# Substitutions in a minibinder against the P21 prophage-derived terminase small subunit

Target, the P21 prophage-derived terminase small subunit of Escherichia coli O6:H1: MKVNKKRLAEIFNVDPRTIERWQSQGLPCASKGSKGIESVFDTAMAIQWYAQRETDIENEKLRKELDDLRAAAESDLQPGTIDYERYRLTKAQADAQELKNAREDGVVLETELFTFILQRVAQEISGILVRVPLTLQRKYPDISPSHLDVVKTEIAKASNVAAKAGENVGGWIDDFRRAEGS

Starting minibinder, 81 residues: SSKERIDELFEILIEIAEKYAPGSLEYLKQFENKMSYVVDKLENPEDLSLEELEEVFKNFEEAMELLQKFLEVYKKEIKKR

The predicted pose of the binder on its target:
Amino acid sequence: MKVNKKRLAEIFNVDPRTIERWQSQGLPCASKGSKGIESVFDTAMAIQWYAQRETDIENEKLRKELDDLRAAAESDLQPGTIDYERYRLTKAQADAQELKNAREDGVVLETELFTFILQRVAQEISGILVRVPLTLQRKYPDISPSHLDVVKTEIAKASNVAAKAGENVGGWIDDFRRAEGS
Amino acid sequence: SSKERIDELFEILIEIAEKYAPGSLEYLKQFENKMSYVVDKLENPEDLSLEELEEVFKNFEEAMELLQKFLEVYKKEIKKR
Repeated sequence: MKVNKKRLAEIFNVDPRTIERWQSQGLPCASKGSKGIESVFDTAMAIQWYAQRETDIENEKLRKELDDLRAAAESDLQPGTIDYERYRLTKAQADAQELKNAREDGVVLETELFTFILQRVAQEISGILVRVPLTLQRKYPDISPSHLDVVKTEIAKASNVAAKAGENVGGWIDDFRRAEGS
Repeated sequence: SSKERIDELFEILIEIAEKYAPGSLEYLKQFENKMSYVVDKLENPEDLSLEELEEVFKNFEEAMELLQKFLEVYKKEIKKR
């Protein structure tokens, strides 16, 4: 979905100045604005960027905590000491969390992109389908009401299947997060 | 046009499937072929006989079955990664 800066800020529930700050931090823009023309953003790409940014912030906090611990205990980092073992454990925990976060973000990003494209395909097909009964009724005024009802029923069934397929992909993110506990 | 937008979207979807779930690609291409036929016929539904409309909707049902198979294989391959 394409939106301006104000609408994007409403979706994220943030001030528009926050969107401007995010642009300086790498928030992708579908169309950069100019004099009298506002910037255009793709909501799916913005959501993907935001998810990656939140993960990167958490990983940086953990890395900084490890660096501070190392600096505080540097003179005591000898094998067999309590400080050395605490440092080694903290580092291993930070490394494990960083790897887990990177894997989750990769799967979420791929799924969100796939979902966006599939939903766009469904929207285009539905636009074609919705016009068919009206066109047939105008061009064939003698068309049997029962035949027109069959056409409408088949279109509704097909539209629902296509829409449901797009929605089901969103549930895959939850499935992947549950599987990660292994 | 609607046809052109649909073709562009399928190209992107094929690129995604080829990169992330190549085992699903054959089902996606079969789905694309069936839907392309359906879209082409339904751009001018007034030119179709009732028999031709029935065949178009049969192909649509087959396309939805291919879509389900595509999604099942896609999900399975994403889980492997």

The binder's three helices lay against a helical, largely hydrophobic target surface running from Glu110 to Phe176. All structures and binding effects were predictions from computer-generated interfaces, not measurements. Each mutant was made from, and compared with, the best design up to that point, called the reference.

## V39M+P45M

Binder Val39, in helix 2, touched target Ile128, and Pro45, in the following loop, rested on target Val132, Thr135 and Leu136. The mutant was predicted to bind more loosely and was dropped. Met39 additionally reached target Ile125, Met45 traded Leu136 for Arg131, and binder Leu42 lost target Val132. The longer side chains, or the loss of proline's rigidity, may have unsettled the local packing.

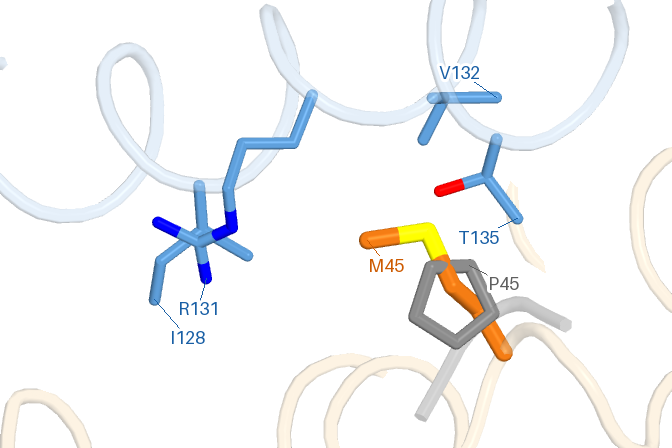
P45M near target Arg131, Val132 and Thr135, with the earlier binder overlaid on the new pose, the old side chain gray, the new one orange and target residues blue. The close-ups each come from a single predicted structure, whose polar contacts are dashed; the text counts only contacts that most of the models share.

## Y20L

Binder Tyr20, in helix 1, lay against target Glu110. The substitution was neutral for predicted binding and was not kept. Leu20 met the same glutamate, which also gained a salt bridge to binder Lys19, so the aromatic ring appeared dispensable.

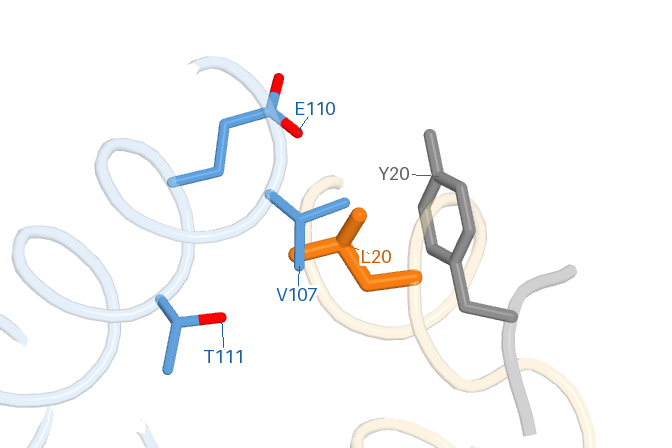
Y20L beside target Val107, Glu110 and Thr111.

## L13A+F57W

Binder Leu13, in helix 1, contacted target Phe114, Ile117 and Leu118, while Phe57, in helix 3, contacted target Val151, Glu154 and Ile155. Predicted binding after the two substitutions was weaker, and the reference stood. The mutant could not be placed reliably, so no contacts explained the loss. A cavity left by alanine and crowding by tryptophan were both plausible.

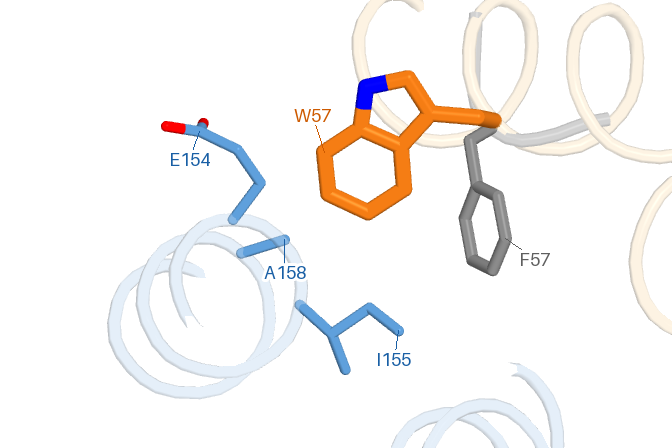
F57W near target Glu154, Ile155 and Ala158, with the earlier binder overlaid on the new pose.

## L13A+L71K

Binder Leu13 shared target Phe114 with Leu71 of helix 3, which also touched target Ala165. Introducing L13A+L71K decreased the computed affinity, and the pair was discarded. The modelled pose was too uncertain to interpret, although shrinking one leucine and replacing the other with a charge would probably leave this nonpolar patch poorly covered.

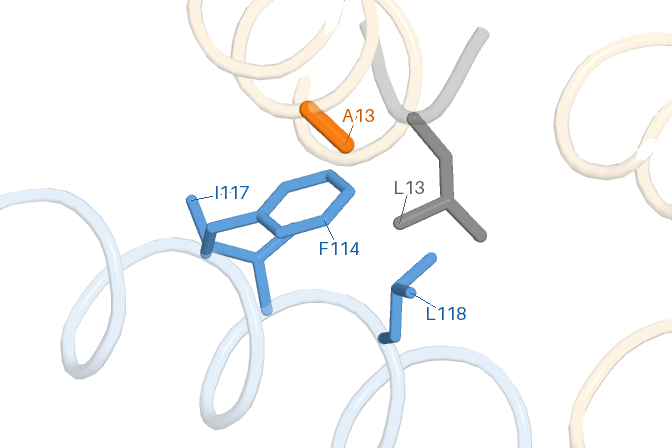
L13A beside target Phe114, Ile117 and Leu118.

## L13V+F60M

Binder Leu13 sat on target Phe114, Ile117 and Leu118, and Phe60, in helix 3, on target Leu129 and Ala158. Carrying L13V+F60M, the binder formed a weaker predicted interaction than the reference, which was retained. Val13 no longer reached Leu118, whereas Met60 kept both partners and added target Ile155. Valine's shorter reach or methionine's flexibility could have been responsible.

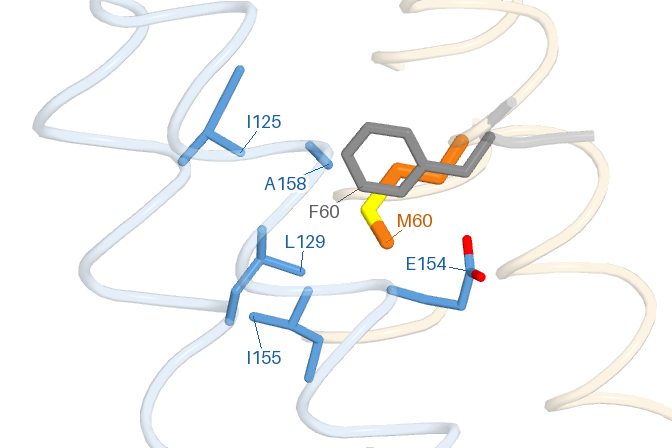
F60M among target Leu129, Ile155 and Ala158.

## F60V

Here binder Phe60, the partner of target Leu129 and Ala158, was changed alone. The mutant was predicted to bind slightly more tightly and became the reference. Val60 only grazed those residues, but binder Met64 gained Ala158, binder Gln68 gained target Val161, and binder Glu61 no longer lay near the like-charged target Glu154. Removing the bulky ring may have let helix 3 settle more favorably.

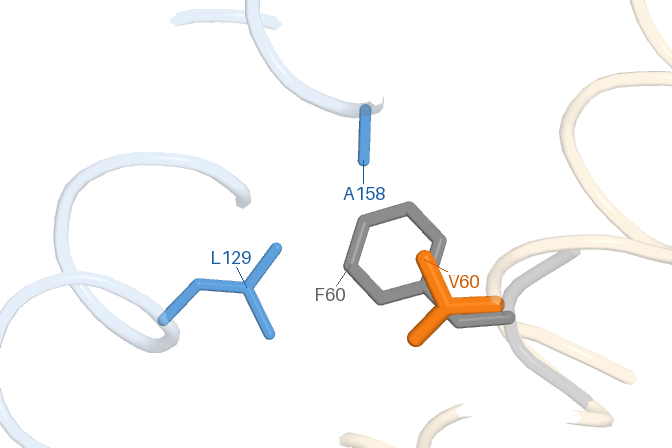
F60V near target Leu129 and Ala158, with the earlier binder overlaid on the new pose.

## D47E

Binder Asp47, in the loop before helix 3, made only marginal contact with target Lys139. D47E made no appreciable difference to modelled binding and was left out. Glu47 was just as peripheral, suggesting that the same charge on a longer side chain offered nothing new.

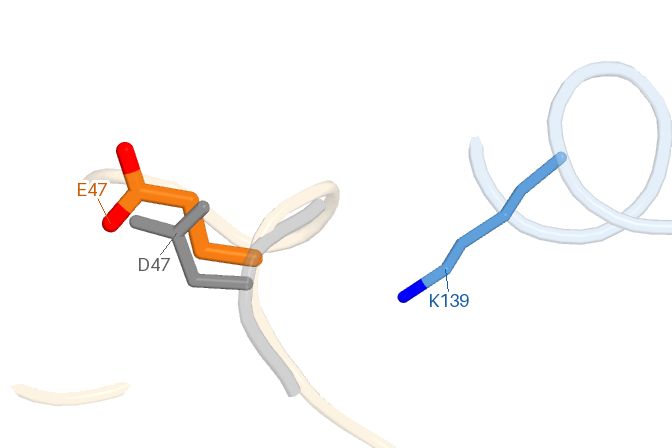
D47E beside target Lys139.

## L13A+L71K

This pair recurred in the Val60 background, where binder Leu71 touched target Phe114, Leu118, Ala165 and Trp172, and Leu13 bordered the same patch. Computed binding was again weaker, and the reference was unchanged. No dependable pose emerged. The result suggested that at least one leucine was needed, without showing which.

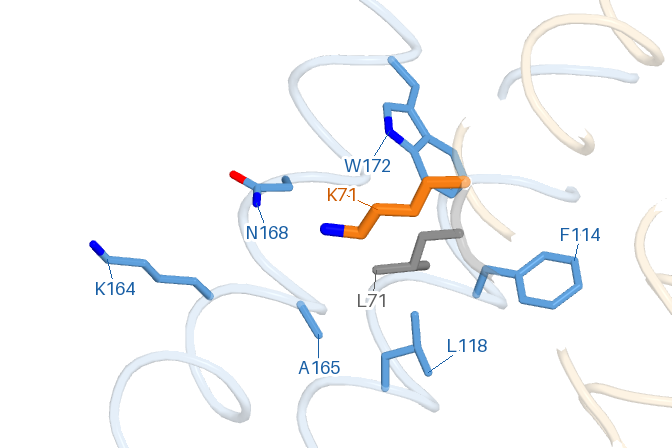
L71K among target Phe114, Leu118, Ala165 and Trp172.

## L53D+K79M

Binder Leu53, early in helix 3, touched target Leu136, while Lys79, at the far end, had no consistent partner in the reference. Introducing L53D+K79M increased the predicted affinity, and both substitutions were carried forward. Asp53 formed a salt bridge with target Lys139 and a hydrogen bond with target Tyr140, and Met79 settled against target Phe176. A carboxylate suits an amine and a hydroxyl, and methionine suits an aromatic ring, so either substitution or both could have helped.

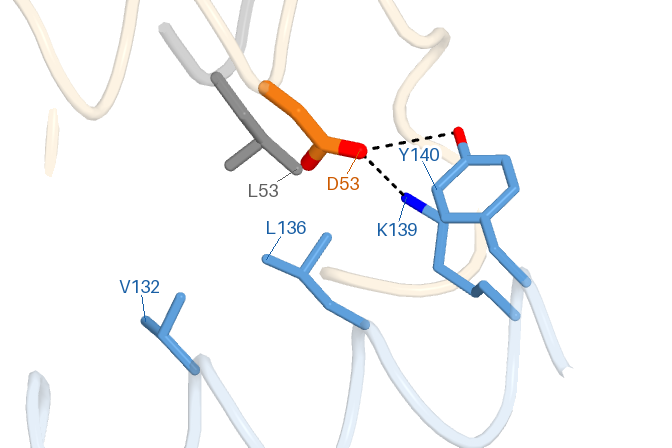
L53D near target Leu136, Lys139 and Tyr140.

## D53L+Y74F

Binder Asp53 held target Lys139 and Tyr140, and Tyr74, in helix 3, lay against target Phe114 and Trp172. With D53L+Y74F, the modelled interaction was far weaker than that of the reference, and the mutant was rejected. Leu53 touched target Leu136 but made neither polar bond, while Phe74 kept both aromatic partners. Losing the aspartate's bonds was the likelier cause, although the missing tyrosine hydroxyl could also have mattered.

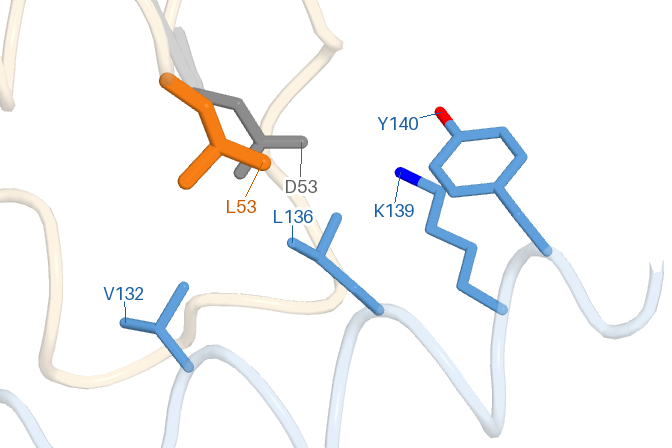
D53L near target Leu136, Lys139 and Tyr140.

## M79E

Binder Met79 rested on target Phe176. The M79E mutant was expected to bind more loosely, so methionine stayed. Glu79 still touched the ring, which suggested that contact alone was insufficient: a carboxylate is costly to strip of water and is a poor partner for an aromatic face.

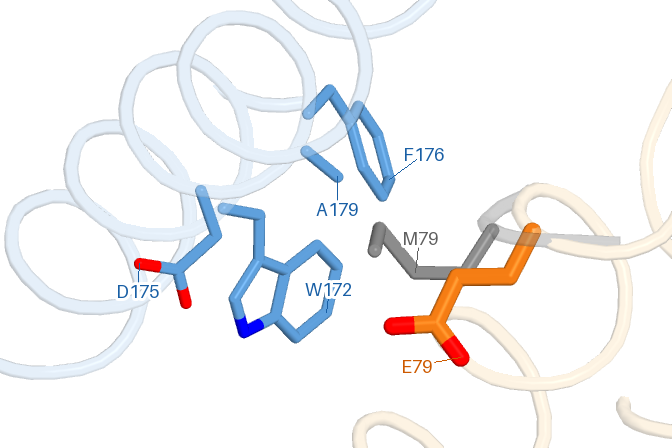
M79E near target Trp172, Asp175 and Phe176.

## E11M+L71F

Binder Glu11, in helix 1, touched target Met1, and Leu71 sat among target Phe114, Leu118, Ala165 and Trp172. The pair was a large loss for predicted binding and was not adopted. Met11 kept the same partner, whereas Phe71 exchanged Phe114 for target Val161, and binder Ile16 lost target Leu113 and Ile117. The rigid ring may have disturbed a closely fitted cluster, but its effect was not separated from that of E11M.

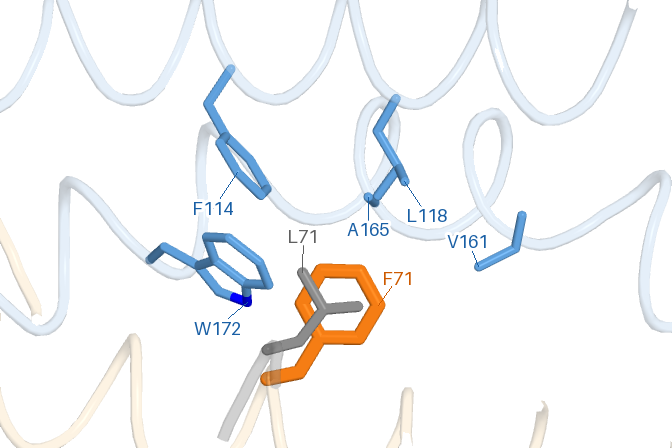
L71F among target Phe114, Leu118, Val161, Ala165 and Trp172.

## E46D

Binder Glu46, in the loop before helix 3, formed a salt bridge with target Arg138. Computed binding after E46D was about the same, and glutamate was retained. Asp46 preserved the bridge, so either acid apparently had enough reach.

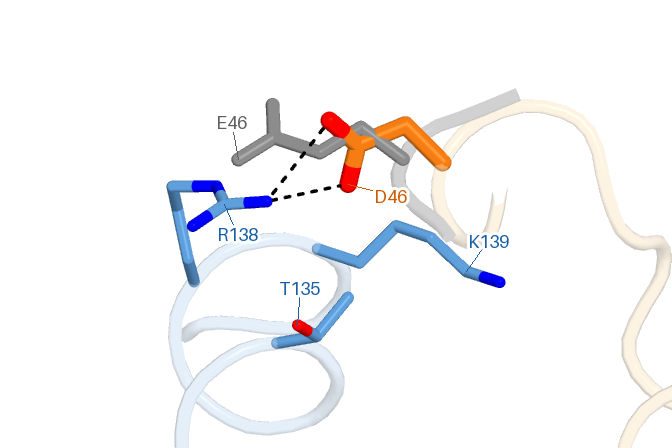
E46D near target Thr135, Arg138 and Lys139.

## E8D+L48V

Binder Glu8, in helix 1, formed a salt bridge with target Arg7, and loop residue Leu48 made a backbone hydrogen bond to target Lys139. Introducing E8D+L48V raised the predicted affinity, and the mutant became the reference. Both bonds survived, and Asp8 also touched target Met1 and Ile11, although binder Glu15 lost hydrogen bonds to target Met1 and Thr43. Near the loop, binder Leu50 gained target Tyr140. The shorter side chains may have allowed a closer fit, with neither individually shown to be responsible.

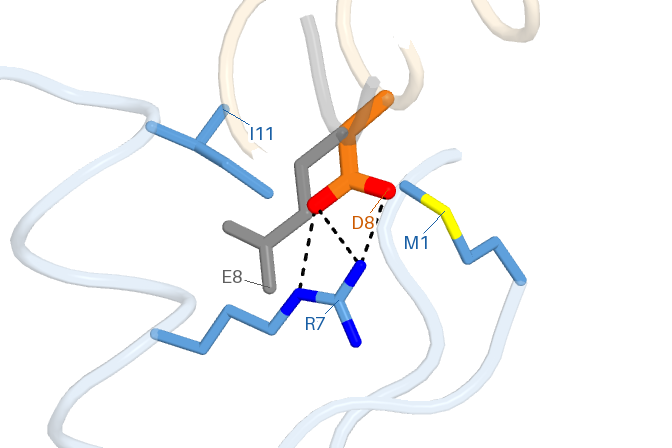
E8D beside target Met1, Arg7 and Ile11.

## The resulting design

The best design carried E8D+L48V+L53D+F60V+K79M. It was predicted to bind far better than the starting minibinder, and its interface was modelled with confidence.

Final sequence: SSKERIDDLFEILIEIAEKYAPGSLEYLKQFENKMSYVVDKLENPEDVSLEEDEEVFKNVEEAMELLQKFLEVYKKEIMKR

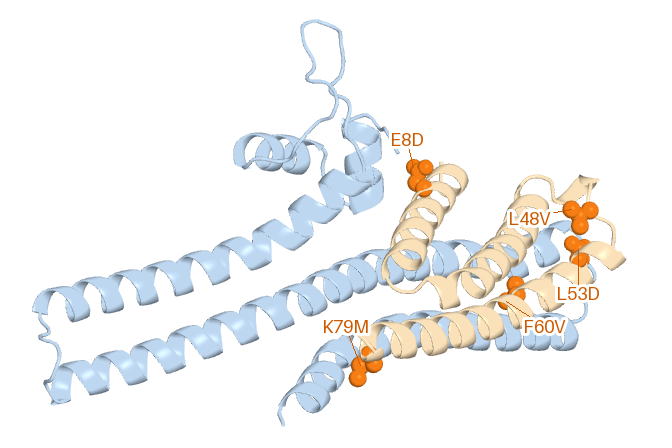
The final complex, with the target pale blue, the binder pale orange and the side chains that differ from the start as orange spheres.

## What the predictions favored

The favored interface was broad and hydrophobic. Binder Leu13, Ile16, Phe70, Leu71 and Tyr74 surrounded target Phe114, binder Leu42 covered target Ile128 and Val132, and binder Phe57 spanned target Val132, Leu136, Val151 and Ile155. Single substitutions slightly favored valine over phenylalanine at binder position 60, and favored methionine over glutamate at 79, facing target Phe176.

Around this surface, the predictions favored designs with short acidic side chains opposite the target's basic residues: binder Asp53 at Lys139 and neighboring Tyr140, and binder Asp8 at Arg7, though each arrived with a second substitution. Binder positions 46 and 47 accepted either acid, and position 20 accepted leucine.

The predictions argued against an acid at binder position 79. On the less certain evidence of paired substitutions, they also argued against shrinking binder Leu13, placing a charge or an aromatic ring at 71, enlarging Phe57, putting methionines at 39 and 45, and giving up the polar bonds of Asp53.